User: The target is serine--tRNA ligase from Pseudomonadota: MIRQHQFEKVELVQLVAPASSYDALEALTRHAEVILQRLELHYRVVALCTTDLSFSAAKTYDLEVWLPGQQRFREISSCSNFEAFQARRIKARWRNPETGKPEFLHTLNGSGLAVGRTLVAIMENYQHATGRIRVPEPLQPYMGGMTEIA

The starting design is a 64-residue minibinder: MTDERVREIEREAWEEIDAWGLGEDPDLLALRAGLAQPAVDVLRELAQAKDGLEVRVRVHVDPQ

In silico complex, binder last:
Amino acid sequence: MIRQHQFEKVELVQLVAPASSYDALEALTRHAEVILQRLELHYRVVALCTTDLSFSAAKTYDLEVWLPGQQRFREISSCSNFEAFQARRIKARWRNPETGKPEFLHTLNGSGLAVGRTLVAIMENYQHATGRIRVPEPLQPYMGGMTEIA
Amino acid sequence: MTDERVREIEREAWEEIDAWGLGEDPDLLALRAGLAQPAVDVLRELAQAKDGLEVRVRVHVDPQ
């Protein structure tokens, strides 16, 4: 496999009725946080200001992980509400039961994990004074019980 | 995040891992493989509890 030409992205995709889309954004963001919470990584959630939004996004939360070796927060995941922008382009509609009329859905997208940056965060946060890196307990069953690397 | 932004984050992260001397370390590569599956499992479990929520795992390969 060609490592530097391939990456994995865990993606959350949701289509919802317009009236509930911002509550859905809050819930989607909390789901993305679960991974960082299970890994016990220090992180923050940042609401992007208008100038930092992508063209089609109405609201975006970035999740940023603390990297103690670099002394900064770095982006690791992002959740966005696109409202009807993408739905109009793909004609994704529903019939609103209160009006009886079709209307466009809202779409949401979240990145659940940037795998490489998560590895850097584990390396920096779980390194012993000896230089070895502890495997976070939730990951040990997936690694045949391995408790340390390097 | 856009695919391009994820690609930038991943390139930068792997340059940092290489700088640690771990870019081809077999145990680090096993950790990489083991990290993705638990994340998928957690998110799929959450998606089963929510209408209209879909979890996708996408592998991105540059053309060539």

Where does it sit?

Reply: Its first helix lies against target F7 and the helix carrying R117 and L119. Its second covers a largely hydrophobic surface including target I35, L139 and Y142, and its strand pairs with target F7 to V13. All structures and binding effects here are computed predictions, not laboratory measurements.

User: What does V61P do?

Reply: Binder V61, in the tail, rests on target Q6. Predicted binding is unchanged, so the starting design remains the current lead. Proline makes no steady contact and a neighbouring backbone hydrogen bond to target H5 disappears, suggesting these contacts contribute little.

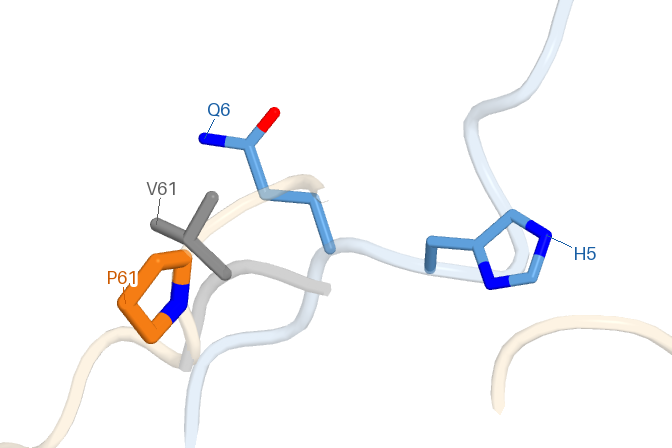
V61P near target H5 and Q6, with the old side chain gray, the new one orange and target residues blue. Dashes in these pictures mark polar contacts in a single prediction; a bond that most other predictions lack is treated as absent in the text.

User: And V6F with A30R?

Reply: In the first helix, V6 touches target F7; in the second, A30 grazes target M143. Predicted affinity rises, and this mutant becomes the current lead. F6 reaches target F7, E8, K9 and A114, while R30 lies against target M143 and hydrogen-bonds to the Y142 backbone. Either the broader packing or the new bond could be responsible.

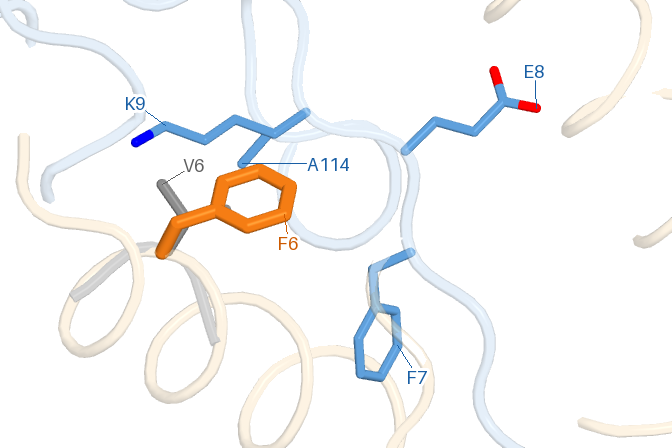
V6F beside target F7, E8, K9 and A114.

User: What about P38W?

Reply: Binder P38, in the second helix, contacts target Y142. The edit is predicted to be advantageous and is kept. Tryptophan spans target I35, R38, L39, P138, L139 and Y142, probably burying hydrophobic surface that proline leaves open.

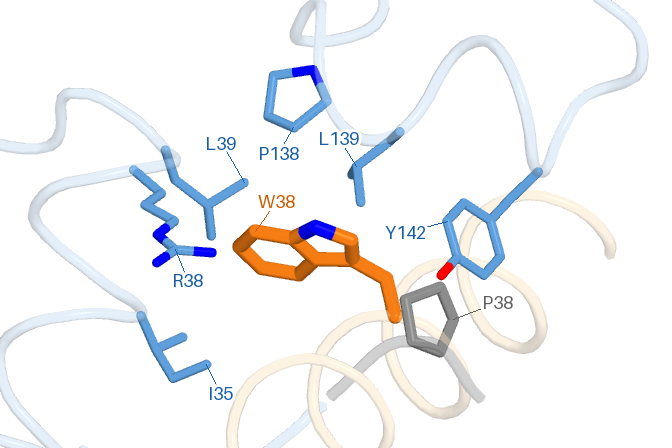
P38W among target I35, R38, L39, P138, L139 and Y142.

User: How does F6L compare?

Reply: Binder F6 meets target F7, E8, K9 and A114. Leucine is predicted to be tolerated, but the current lead keeps phenylalanine. Leucine retains all those partners except E8, so an aromatic ring seems unnecessary.

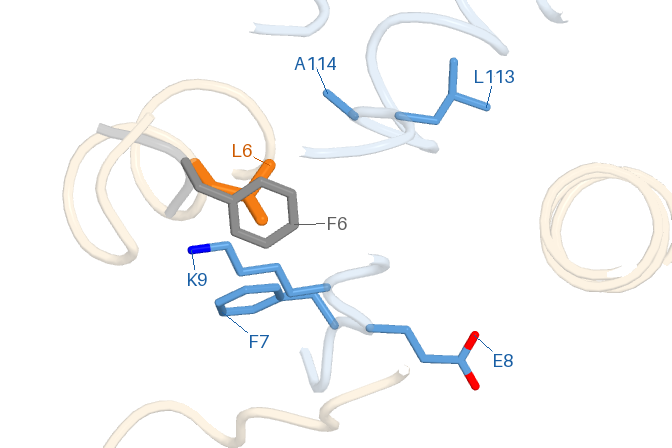
F6L beside target F7, E8, K9 and A114.

User: What happens with G23Y and G34I?

Reply: Loop residue G23 has no steady partner, and G34, in the second helix, brushes target L139 and Y142. Predicted affinity holds level, and neither edit is kept. Y23 hydrogen-bonds to the backbone of target R3 and Q4, and I34 covers target L139, Y142 and M143. Losses elsewhere, including a salt bridge to target K9, may offset these gains.

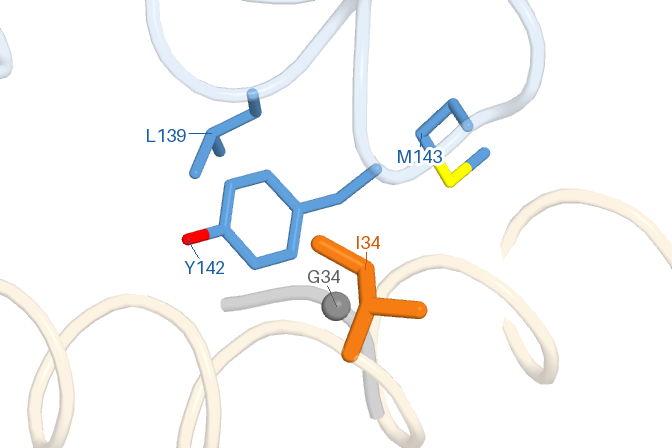
G34I near target L139, Y142 and M143.

User: And R11K with E24D?

Reply: R11, in the first helix, skims target F7, while loop residue E24 hardly reaches target M1. Predicted binding is unchanged, and the current lead stands. K11 stays marginal and D24 has no steady contact, consistent with peripheral swaps that preserve charge.

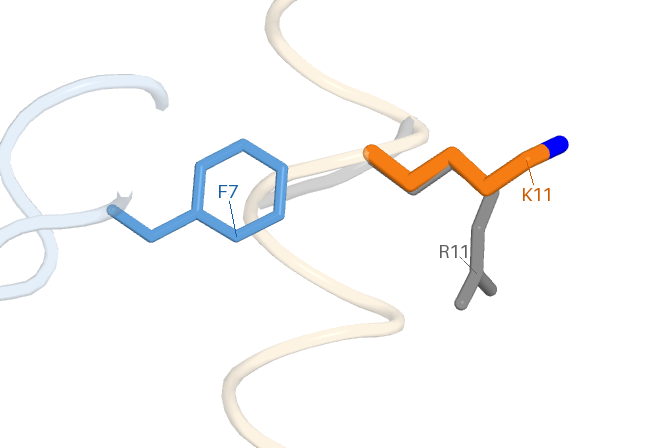
R11K beside target F7.

User: What about T2Q with W38Y?

Reply: Near the binder's N-terminus, T2 grazes target K9 and S54; W38 covers the patch around target L139. The pair is predicted to be tolerated but is not adopted. Q2 only brushes target S54. Y38 loses target I35 and R38 but holds L39, P138, L139 and Y142, which apparently suffices.

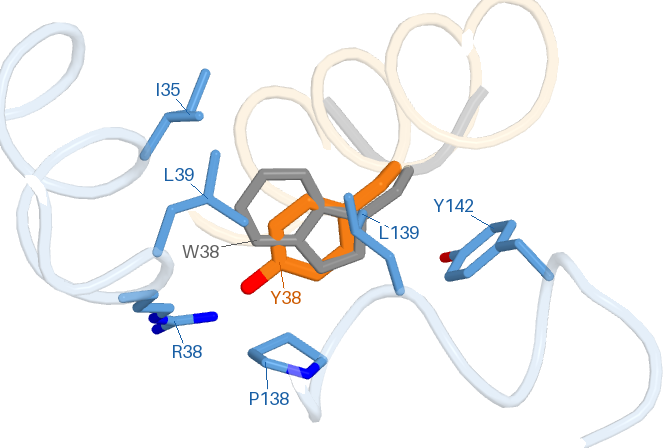
W38Y among target I35, R38, L39, P138, L139 and Y142.

User: How do E10L and V55Y fare?

Reply: E10, in the first helix, touches target F7 and A114 and hydrogen-bonds to the backbone of G116 and R117. Strand residue V55 skims target V10 to L12. Predicted affinity falls sharply, and both edits are dropped. L10 merely grazes target E8, while Y55 meets target L12, Q14 and L28 and hydrogen-bonds to H31. Leucine cannot replace glutamate's hydrogen bonds, and bulky tyrosine may shift the binder; this mutant cannot separate the two effects.

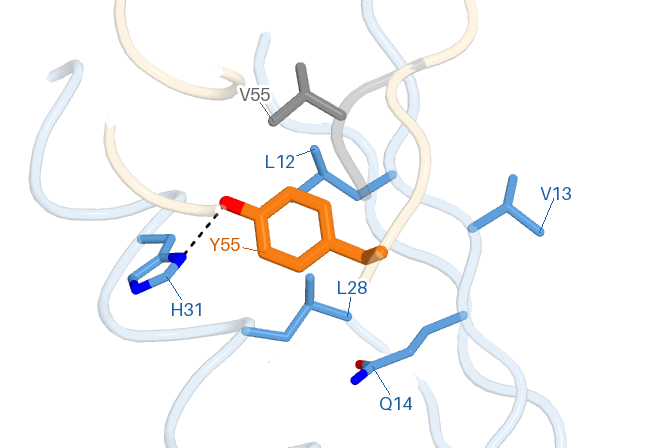
V55Y near target L12, Q14, L28 and H31, with the old binder overlaid on the new pose.

User: What does V61P do in the current lead?

Reply: Here V61 only brushes target H5 and Q6. Predicted binding is again unchanged, so valine stays. Proline finds no steady partner, as expected of a loosely engaged tail.

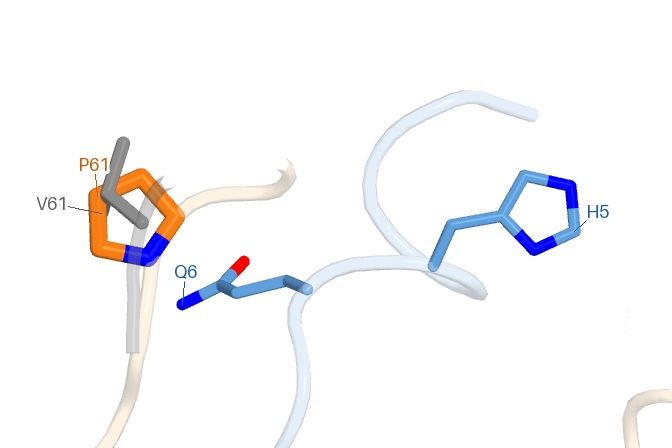
V61P near target H5 and Q6.

User: And R32E with L35V?

Reply: Both sit in the second helix, R32 against target L119 and L35 among target L113, V115, T118, L119 and L139. The mutant is equivalent by the score and is set aside. E32 keeps its contact and adds a salt bridge to target R3. V35 retains target V115, T118 and L139, so a smaller hydrophobic residue may suffice, unless the bridge masks a cost.

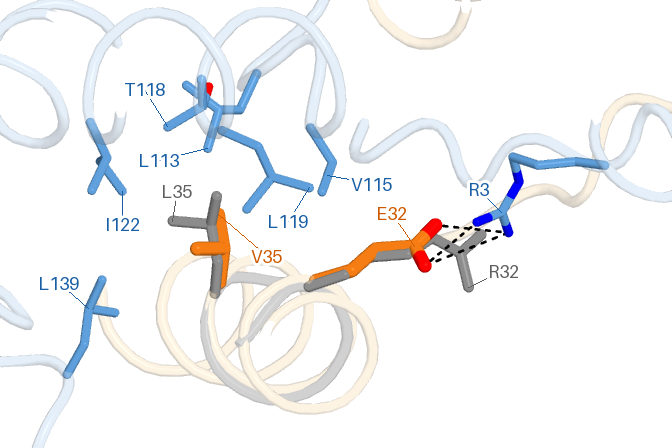
L35V and R32E near target R3, V115, T118, L119 and L139.

User: What about W38K?

Reply: Binder W38 stretches from target I35 to Y142. Lysine is predicted to be tolerated, though tryptophan stays. Despite the like charge of target R38 nearby, lysine lies against target L139 and Y142, presumably through its hydrocarbon stem. Tryptophan's earlier gain may therefore owe more to replacing proline or reaching L139 than to its ring.

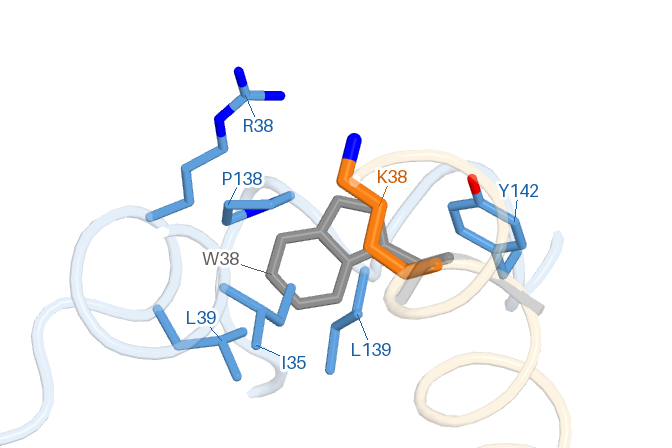
W38K near target R38, L139 and Y142.

User: How about R32W with A39F?

Reply: Along the second helix, R32 touches target L119 and A39 grazes target I35 and L113. Predicted affinity barely moves, leaving the current lead in place. W32 still meets target L119, and F39 contacts target I35, L113, V115 and T118. The contacts do not clearly explain why this extra packing brings no gain.

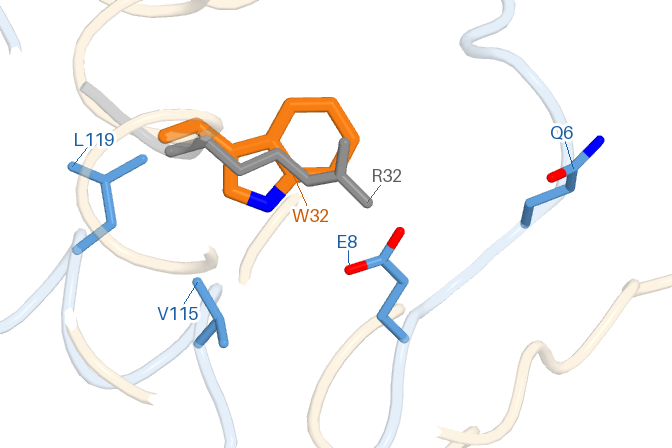
R32W near target Q6, E8, V115 and L119.

User: What does E10V do?

Reply: Binder E10 contacts target F7 and A114 and bonds to the G116 and R117 backbone. The edit is predicted to be damaging and is discarded. Valine keeps only target F7. Glutamate probably caps the start of the target helix, accepting hydrogen bonds from exposed amides as neither valine nor leucine can.

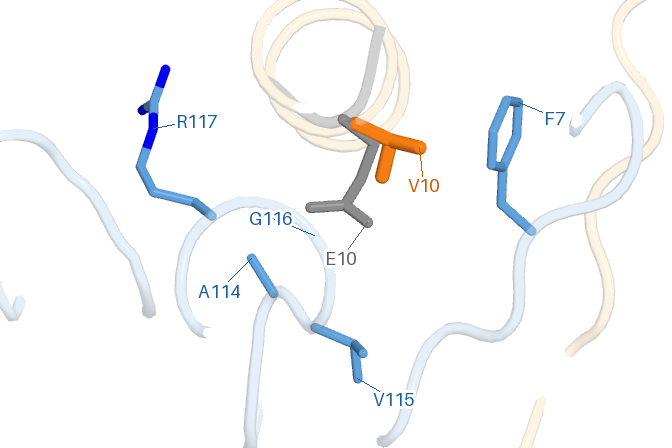
E10V beside target F7 and A114 to R117.

User: And I9T with L35K?

Reply: I9, in the first helix, rests on target E75 and R117; L35 occupies the hydrophobic patch around target V115 and L119. Predicted binding is greatly reduced, so neither edit survives. T9 keeps only target R117. K35 touches target T118, L119 and L139 and hydrogen-bonds to the V115 backbone. Burying a charge is a plausible cost, though threonine's reduced packing may contribute.

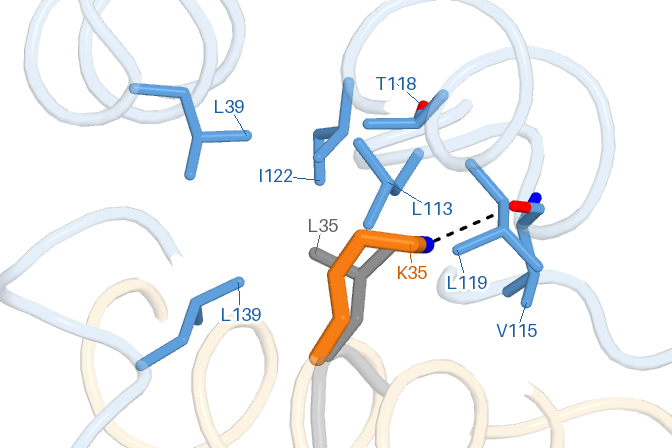
L35K among target L113, V115, T118, L119 and L139.

User: What about R5Y?

Reply: R5, in the first helix, forms a salt bridge with target E75 but lies near positive target R117. Predicted binding is unchanged, and arginine stays. Tyrosine hydrogen-bonds to target E75, perhaps trading some attraction for less repulsion.

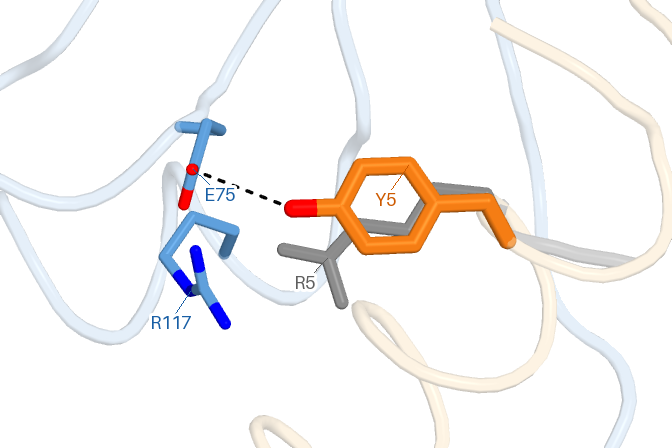
R5Y beside target E75 and R117.

User: How do A36R and V61P fare together?

Reply: A36, in the second helix, skims target E8 and V115, and V61 brushes target H5 and Q6. The mutant is superior by the score and becomes the current lead. R36 forms a salt bridge with target E8, while P61 hardly meets target H5. Since V61P alone is neutral in the same background, the arginine likely supplies the gain.

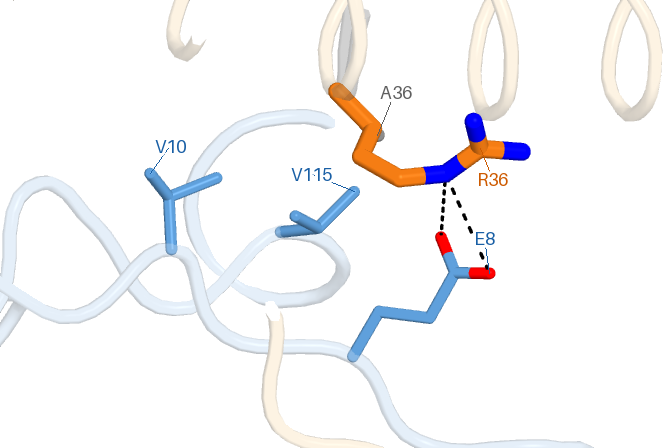
A36R near target E8, V10 and V115.

User: And L31R with D41E?

Reply: In the second helix, L31 lies against target L119, L139 and M143, and D41 hydrogen-bonds to target Y142. Predicted affinity falls, so the current lead stands. E41 preserves that bond, whereas R31 loses target L139 and reaches V135 and I149. A charge in these hydrophobic surroundings is the likelier cause, though neither edit is isolated.

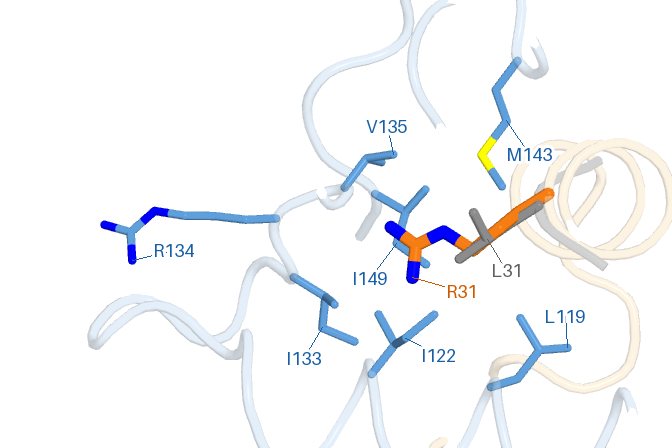
L31R among target L119, V135, M143 and I149.

User: What about R32N with L43A?

Reply: In the same helix, R32 touches target L119, and L43 nestles among target L12, H31, I35 and G112. This mutant is inferior by the score and is dropped. N32 retains its contact, but A43 only grazes target V10 and L12. Lost leucine packing seems likelier to blame, since other pairs tolerate changes at binder position 32, but asparagine cannot be excluded.

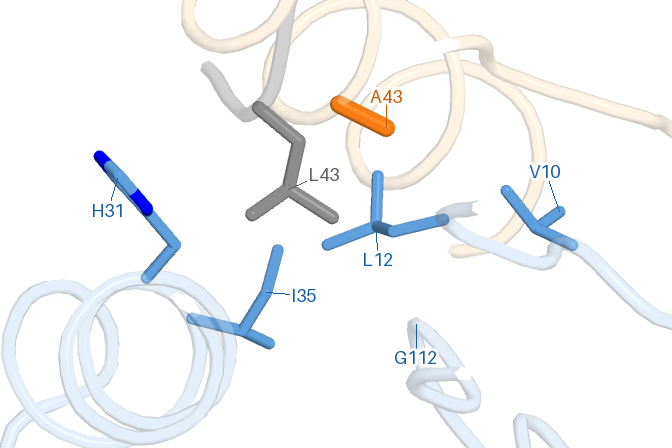
L43A near target V10, L12, H31, I35 and G112.

User: Which design is best overall?

Reply: The mutant carrying V6F, A30R, A36R, P38W and V61P, whose predicted binding is greatly improved over the start, with a confidently modelled interface: MTDERFREIEREAWEEIDAWGLGEDPDLLRLRAGLRQWAVDVLRELAQAKDGLEVRVRVHPDPQ

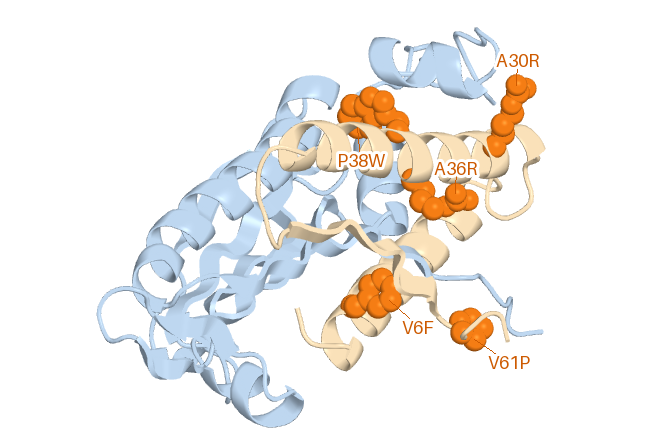
The final complex, with the target pale blue, the binder pale orange and side chains that differ from the start as orange spheres.

User: What does this target want from a binder?

Reply: The predictions favor glutamate at binder position 10, hydrogen-bonded to the backbone of target G116 and R117, and a strand paired with the target's own. Paired edits suggest keeping hydrophobic residues at binder positions 31 and 35, against target L119 and L139, at 43, against target L12 and I35, and possibly at 9.

Around that core, they favor arginine at binder position 36, facing target E8, and tryptophan over proline at 38, where tyrosine or lysine does about as well. Phenylalanine at 6 and arginine at 30 help as a pair, and leucine also serves at 6.

They argue against hydrophobic replacements at binder position 10 and, less certainly, against positive charge at 31 or 35, alanine at 43 and a bulky ring at 55.